# Shaping a nanobody against an SHSP domain-containing protein

The starting design is a 125-residue nanobody that rests all three binding loops (CDRs) against an SHSP domain-containing protein from Acidobacteriota, or possibly one domain of it.

Target sequence: MEQKKGTPASEAAASVERVTEPKATIKIEGQEFELDAALAQEDKTLKVVLQPHFASVENANITREVKEGKLTVTIVKRAQHKGAR

Starting nanobody: QVQLVESGGGVVQPGRSLRLSCAASGSGGHVLGVGWYRQAPGKQRELVASINIVLAKINYADSVKGRFTISRDNSKNTMYLQMNSLKPEDTAVYYCYAEVVLTDDYGDPYIYNYWGQGTQVTVSS

Predicted structure:
Amino acid sequence: MEQKKGTPASEAAASVERVTEPKATIKIEGQEFELDAALAQEDKTLKVVLQPHFASVENANITREVKEGKLTVTIVKRAQHKGAR
Amino acid sequence: QVQLVESGGGVVQPGRSLRLSCAASGSGGHVLGVGWYRQAPGKQRELVASINIVLAKINYADSVKGRFTISRDNSKNTMYLQMNSLKPEDTAVYYCYAEVVLTDDYGDPYIYNYWGQGTQVTVSS
Repeated sequence: MEQKKGTPASEAAASVERVTEPKATIKIEGQEFELDAALAQEDKTLKVVLQPHFASVENANITREVKEGKLTVTIVKRAQHKGAR
Repeated sequence: QVQLVESGGGVVQPGRSLRLSCAASGSGGHVLGVGWYRQAPGKQRELVASINIVLAKINYADSVKGRFTISRDNSKNTMYLQMNSLKPEDTAVYYCYAEVVLTDDYGDPYIYNYWGQGTQVTVSS
């Protein structure tokens, strides 16, 4: 019975595609635009860049997806969901 | 570090045109926005035109809409303000500005604003 020797689930995270395209797609507050990928890869830089235009970014969930080297960043406001920080 | 130098100001008659240039030099960072402000004697500095590079949006002051056009040439690090149908009320010192994000030695990002020294535009009959 091989079920007893299960591998830790943490191994699945190694398959994420690398960012190779120079522009990333940013989705926030129902809007979509392109930003230099270098600005979109770290939360602290992205928040500094976006905060003057989208104050909601400070308390948002930020999710990243890479397809064919193209980074897409989806930013979802959390203010209305108090139980799920 | 970024340095901005304006050119193209001068004295013209009402109804004429001028084209201002703003050349950027220096290294580093990512430009988030550029634009033009103006300040007439005894008045506060006011926005004339801007390009929000992050959002790809252009804004104009109501007083210049339809007469002024802002544009940018990324390959030359230069932006322009085409000023048509000039009025005496357009008389001012015009300043270009740029908003740039730079990262320090610790990887922390900061937004810096850079300003040119200004170029005089005088519209007089």

In CDR1, His30 lies against target Asp36 and Leu39, and Leu32 against Val49. In CDR2, Asn52 hydrogen-bonds to target His53, while Val54 and Leu55 cover a patch including Phe33 and His53. CDR3 meets the target's helical residues: Val101 contacts Leu39, Pro109 and Ile111 contact Val48, and Asp108 forms a salt bridge with Lys44.

All structures and binding changes here are a computational model's predictions, not measurements. Residues are numbered sequentially along each chain, without an antibody numbering scheme.

## Round 1

Q: What does changing histidine 30 to tyrosine in CDR1 do?

A: The design ranks about the same, so His30 stays. The larger ring keeps target Asp36 and Leu39 and also reaches Ala38, with no apparent benefit.

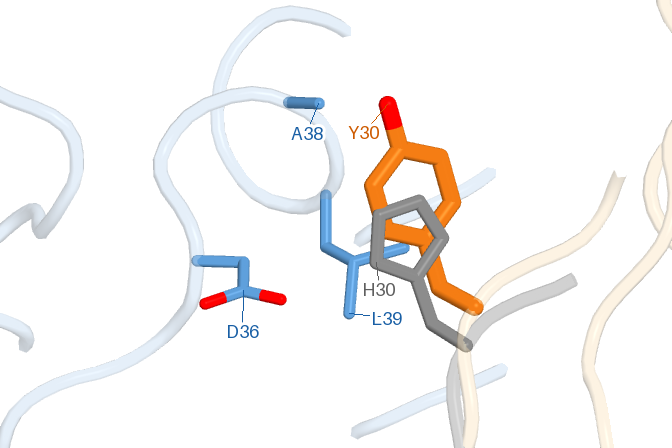
Histidine 30 to tyrosine beside target Asp36, Ala38 and Leu39, with the old side chain gray, the new one orange and target residues blue. In every panel, a dashed line is a polar contact in that particular model; the text follows the consensus of the predictions, so the two can differ.

## Round 2

Q: How does glycine 107 to asparagine in CDR3 fare?

A: Predicted binding is essentially unchanged, and Gly107 remains. Glycine grazes target Glu42 and Lys44; asparagine grazes only Lys44, its amide finding no partner.

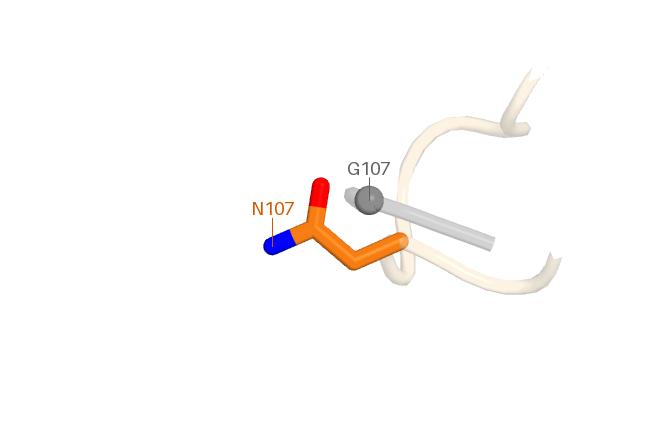
Glycine 107 to asparagine, with no target residue near enough to draw.

## Round 3

Q: What follows from leucine 55 to glycine in CDR2?

A: The modelled interface improves, making this the running best. Leucine lay against target Phe33, His53 and Phe54, whereas glycine only brushes Gln31 and Phe33. Binder Val54 picks up target Phe54 and gives up Val49. Removing the side chain may let the loop settle more comfortably.

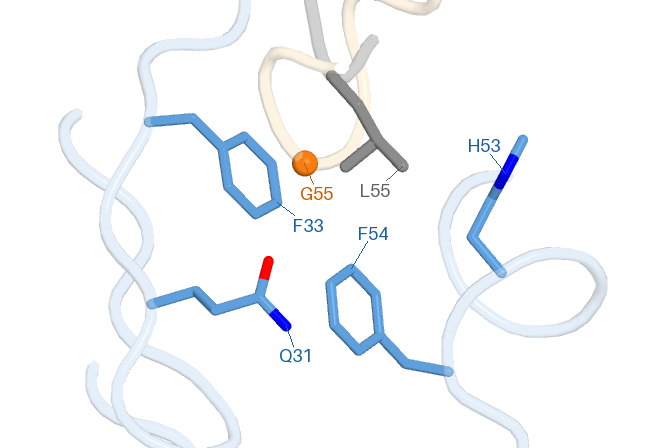
Leucine 55 to glycine near target Gln31, Phe33, His53 and Phe54.

## Round 4

Q: And proline 109 to valine in CDR3?

A: The ranking holds about level, and Pro109 stays. Valine keeps target Thr45 and Val48 but loses Lys44, suggesting that either compact nonpolar residue serves.

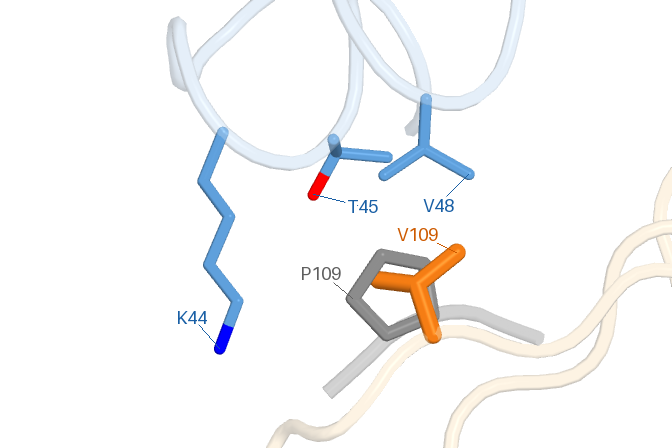
Proline 109 to valine beside target Lys44, Thr45 and Val48.

## Round 5

Q: What happens with glycine 55 to glutamine, aspartate 108 to tryptophan and isoleucine 111 to leucine?

A: The design ranks far worse and is dropped. The model cannot place it reliably, so its contacts are unknown. Tryptophan cannot form the salt bridge to target Lys44, and glutamine restores bulk near Phe33, but no substitution can be singled out.

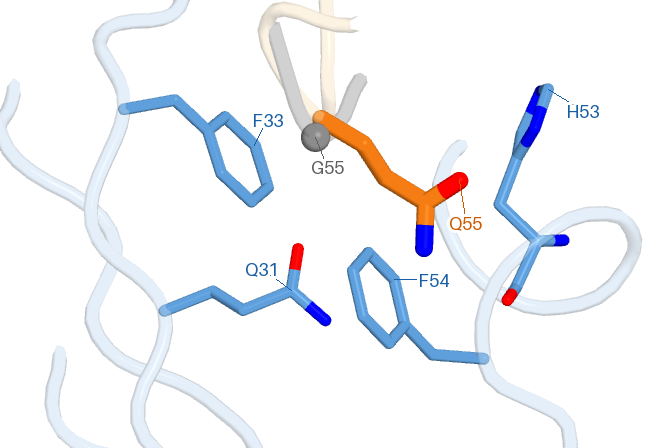
Glycine 55 to glutamine, laid onto the earlier pose, near target Gln31, Phe33, His53 and Phe54.

## Round 6

Q: What about valine 54 to serine, glycine 55 to tyrosine and proline 109 to histidine?

A: The modelled interface deteriorates sharply, leaving no trustworthy pose, and the set is discarded. Serine offers less nonpolar surface to target Phe33 and Phe54, while tyrosine and histidine add bulk. Any of these could contribute.

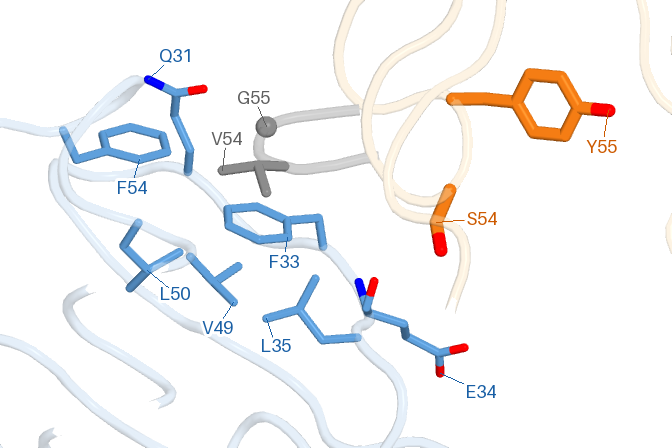
Valine 54 to serine and glycine 55 to tyrosine, laid onto the earlier pose, among target residues including Phe33, Leu35 and Phe54.

## Round 7

Q: What does glycine 55 to tyrosine do alone?

A: It ranks far lower, again without a reliable pose, so Gly55 stays. This substitution alone could account for round 6. The loop probably needs glycine's small size or backbone freedom beside target Gln31 and Phe33.

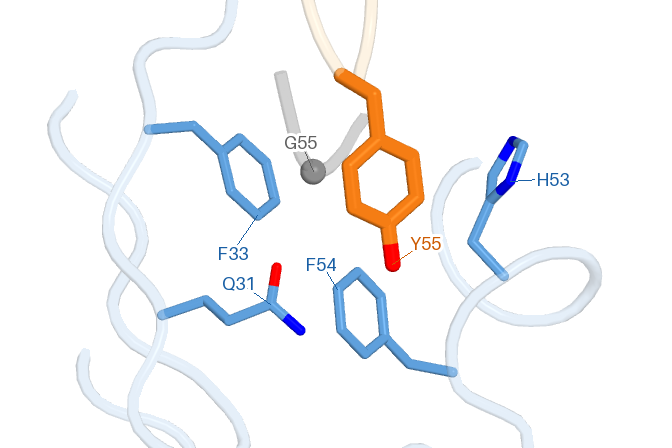
Glycine 55 to tyrosine near target Gln31, Phe33, His53 and Phe54.

## Round 8

Q: How does threonine 103 to isoleucine in CDR3 fare?

A: It is predicted to strengthen binding and joins Gly55 in the running best. Threonine had no consistent target contact; isoleucine lightly touches Ala38, Leu39 and Thr45. A nonpolar side chain plausibly suits this largely nonpolar helical surface.

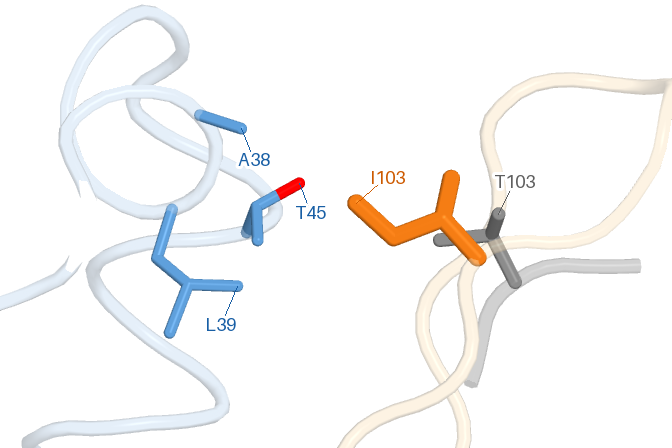
Threonine 103 to isoleucine near target Ala38, Leu39 and Thr45, with the old binder laid onto the new pose.

## Round 9

Q: With Ile103 present, what does histidine 30 to tyrosine do?

A: Predicted binding holds steady, and His30 stays. In the running best, histidine hydrogen-bonds to target Asp36. Tyrosine loses that bond but adds Ala38, while binder Val101 gains target Val49. These changes may cancel.

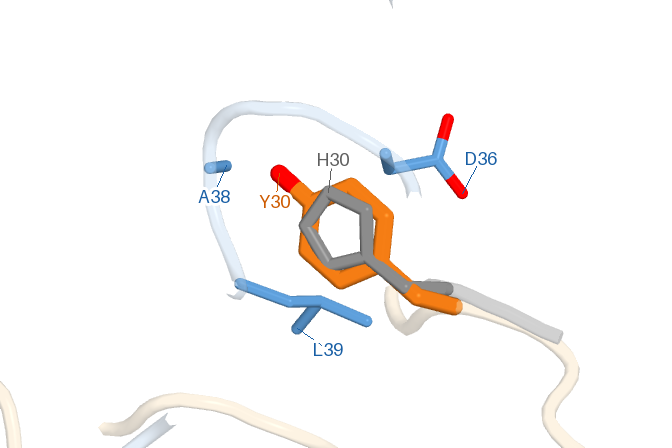
Histidine 30 to tyrosine beside target Asp36, Ala38 and Leu39.

## Round 10

Q: What comes of isoleucine 53 to lysine, glycine 55 to aspartate and glycine 107 to proline?

A: The trio is predicted to destabilize the complex greatly and is dropped. Binder Ile53 skimmed target Phe33, Glu34 and Leu35; lysine instead sits near the like-charged Lys23. Aspartate only grazes target His53, and proline loses the backbone hydrogen bond that Gly107 now makes to target Lys44. Their separate costs are unknown.

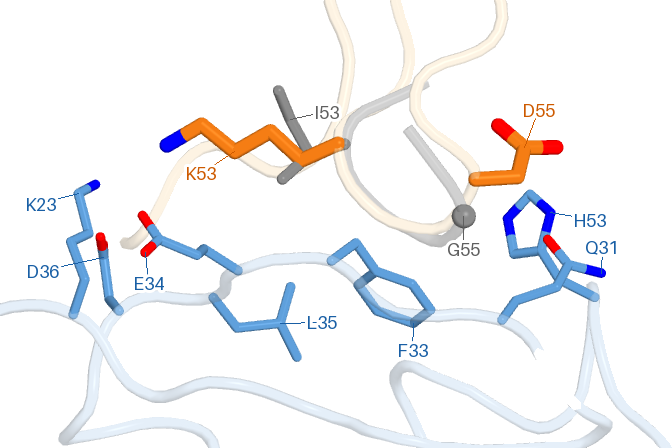
Isoleucine 53 to lysine and glycine 55 to aspartate among target residues including Lys23, Phe33 and His53.

## Round 11

Q: What is the effect of valine 101 to leucine in CDR3?

A: The design ranks lower, so Val101 stays. Leucine keeps target Leu39 and adds Thr45. The contacts do not explain the loss, though the longer side chain may fit awkwardly.

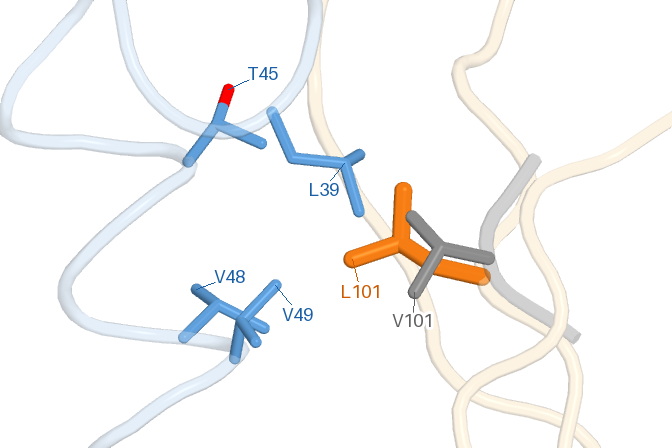
Valine 101 to leucine near target Leu39, Thr45, Val48 and Val49.

## Round 12

Q: What about leucine 32 to lysine, glycine 107 to asparagine and aspartate 108 to leucine?

A: Together they are predicted to weaken binding and are not kept. Lys32 retains target Val49 and hydrogen-bonds to His53, as does binder Asn52. Asn107 preserves the backbone bond to target Lys44, but Leu108 replaces the salt bridge with simple packing. That loss, or placing a charge against Val49, may outweigh the new bonds.

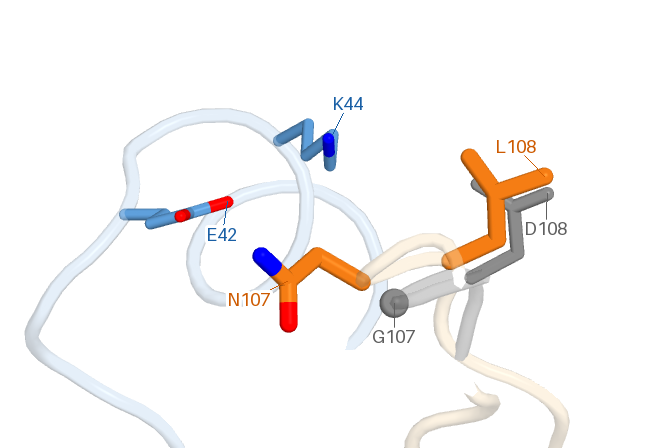
Glycine 107 to asparagine and aspartate 108 to leucine near target Glu42 and Lys44.

## Round 13

Q: How do valine 54 to isoleucine, tyrosine 106 to tryptophan and isoleucine 111 to leucine fare?

A: The modelled interface deteriorates, and the running best stands. Ile54 adds target Val49 and Leu50 to valine's contacts. Like their predecessors, Trp106 grazes target Lys44 and Leu111 rests on Val48. The contacts reveal no clear cause.

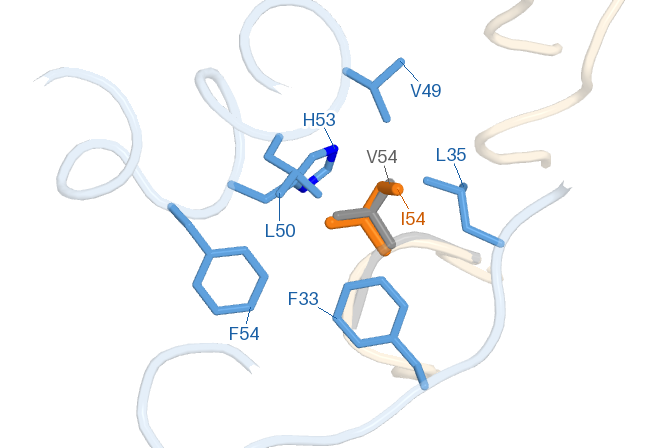
Valine 54 to isoleucine among target Phe33, Leu35, Val49, Leu50, His53 and Phe54.

## Round 14

Q: What does histidine 30 to glutamate do?

A: It is predicted to weaken binding greatly and is discarded. Glutamate still lies against target Asp36 and Leu39, but swaps the hydrogen bond for a negative charge beside Asp36. Since tyrosine loses that bond without penalty, repulsion is the likelier cause.

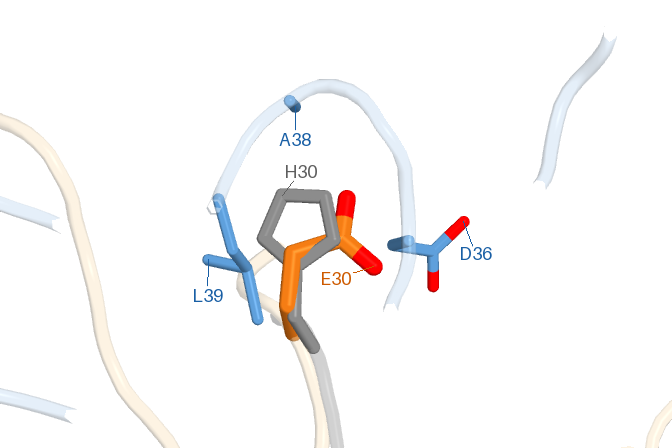
Histidine 30 to glutamate beside target Asp36, Ala38 and Leu39.

## Round 15

Q: What follows from histidine 30 to asparagine, valine 54 to tyrosine and isoleucine 111 to tyrosine?

A: The design ranks far worse and is dropped. Asn30 loses target Asp36. Tyr54 adds target Leu50 and a hydrogen bond to Val49's backbone, while Tyr111 leaves Val48 for Pro52. Binder Val101 shifts from target Leu39 to Val49. The larger rings may displace the loops, though no substitution is isolated.

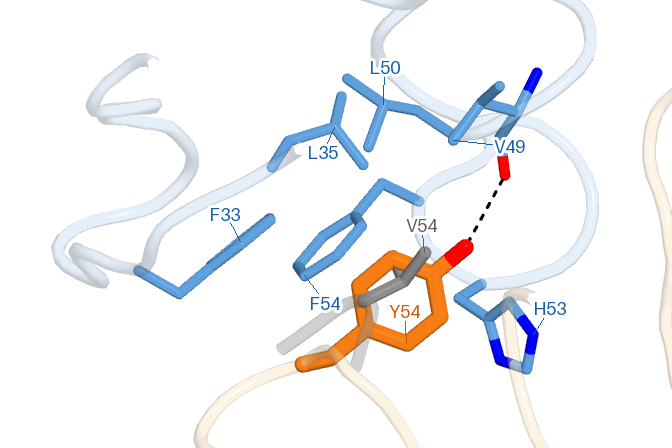
Valine 54 to tyrosine among target Phe33, Leu35, Val49, Leu50, His53 and Phe54.

## Round 16

Q: What happens with histidine 30 to tyrosine, asparagine 52 to valine and leucine 102 to phenylalanine?

A: The combination is predicted to stabilize the complex and becomes the running best. Tyr30 again trades the bond to target Asp36 for contact with Ala38. Val52 brushes target His53, where Asn52 had no lasting contact in the previous running best; position 102 has none before or after. Binder Val54, Val101 and Ile103 gain packing against target Leu50, Val49 and Thr45, respectively. Tyr30 alone was neutral, so the gain probably involves one or both other substitutions, perhaps through loop shape.

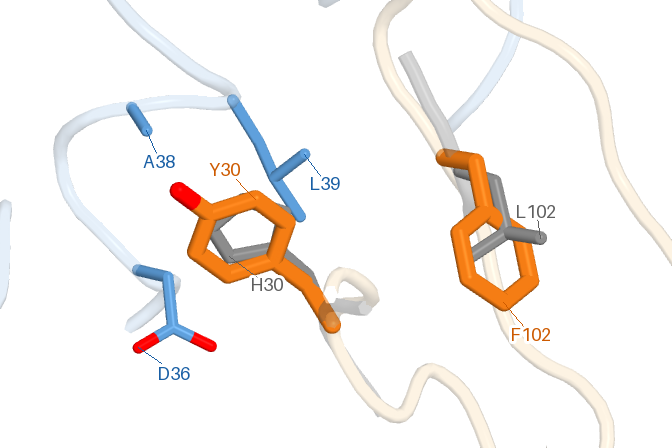
Histidine 30 to tyrosine and leucine 102 to phenylalanine, with target Asp36, Ala38 and Leu39.

## What this target wants from a binder

The best design overall carries Tyr30, Val52, Gly55, Phe102 and Ile103. It ranks far higher than the start, with moderate confidence in its predicted interface.

Final nanobody: QVQLVESGGGVVQPGRSLRLSCAASGSGGYVLGVGWYRQAPGKQRELVASIVIVGAKINYADSVKGRFTISRDNSKNTMYLQMNSLKPEDTAVYYCYAEVVFIDDYGDPYIYNYWGQGTQVTVSS

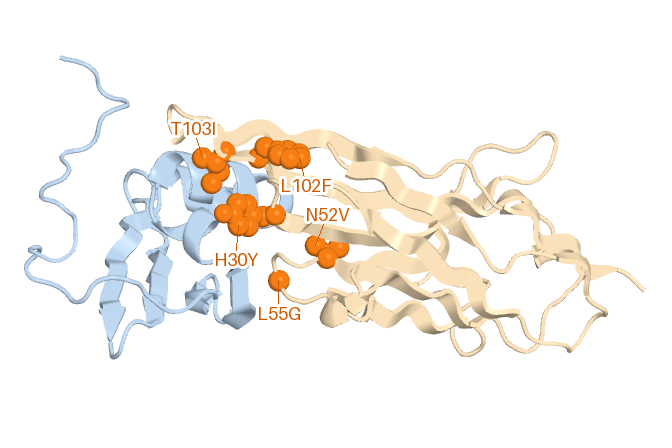
The final complex, target pale blue and binder pale orange, with side chains that differ from the start as orange spheres.

The predictions favor modest-sized nonpolar side chains on the target's nonpolar surface: binder Val54 against Phe33, Leu50, His53 and Phe54; Leu32 against Val49; Val101 against Leu39 and Val49; Ile103 against Thr45; and Pro109 and Ile111 against Val48. Binder position 30 accepts histidine or tyrosine beside target Asp36, and position 55 does best as glycine. The best design also holds target Lys44 through Gly107's backbone and Asp108's negative charge, although Asp108 is never changed alone.

The predictions argue against a negative charge at binder position 30, bulk at 55 and leucine at 101. Less certainly, since these appear only in combinations, they disfavor lysine at 53, proline at 107, larger residues at 54 and losing the salt bridge. Extra contacts alone do not reliably improve the modelled interface.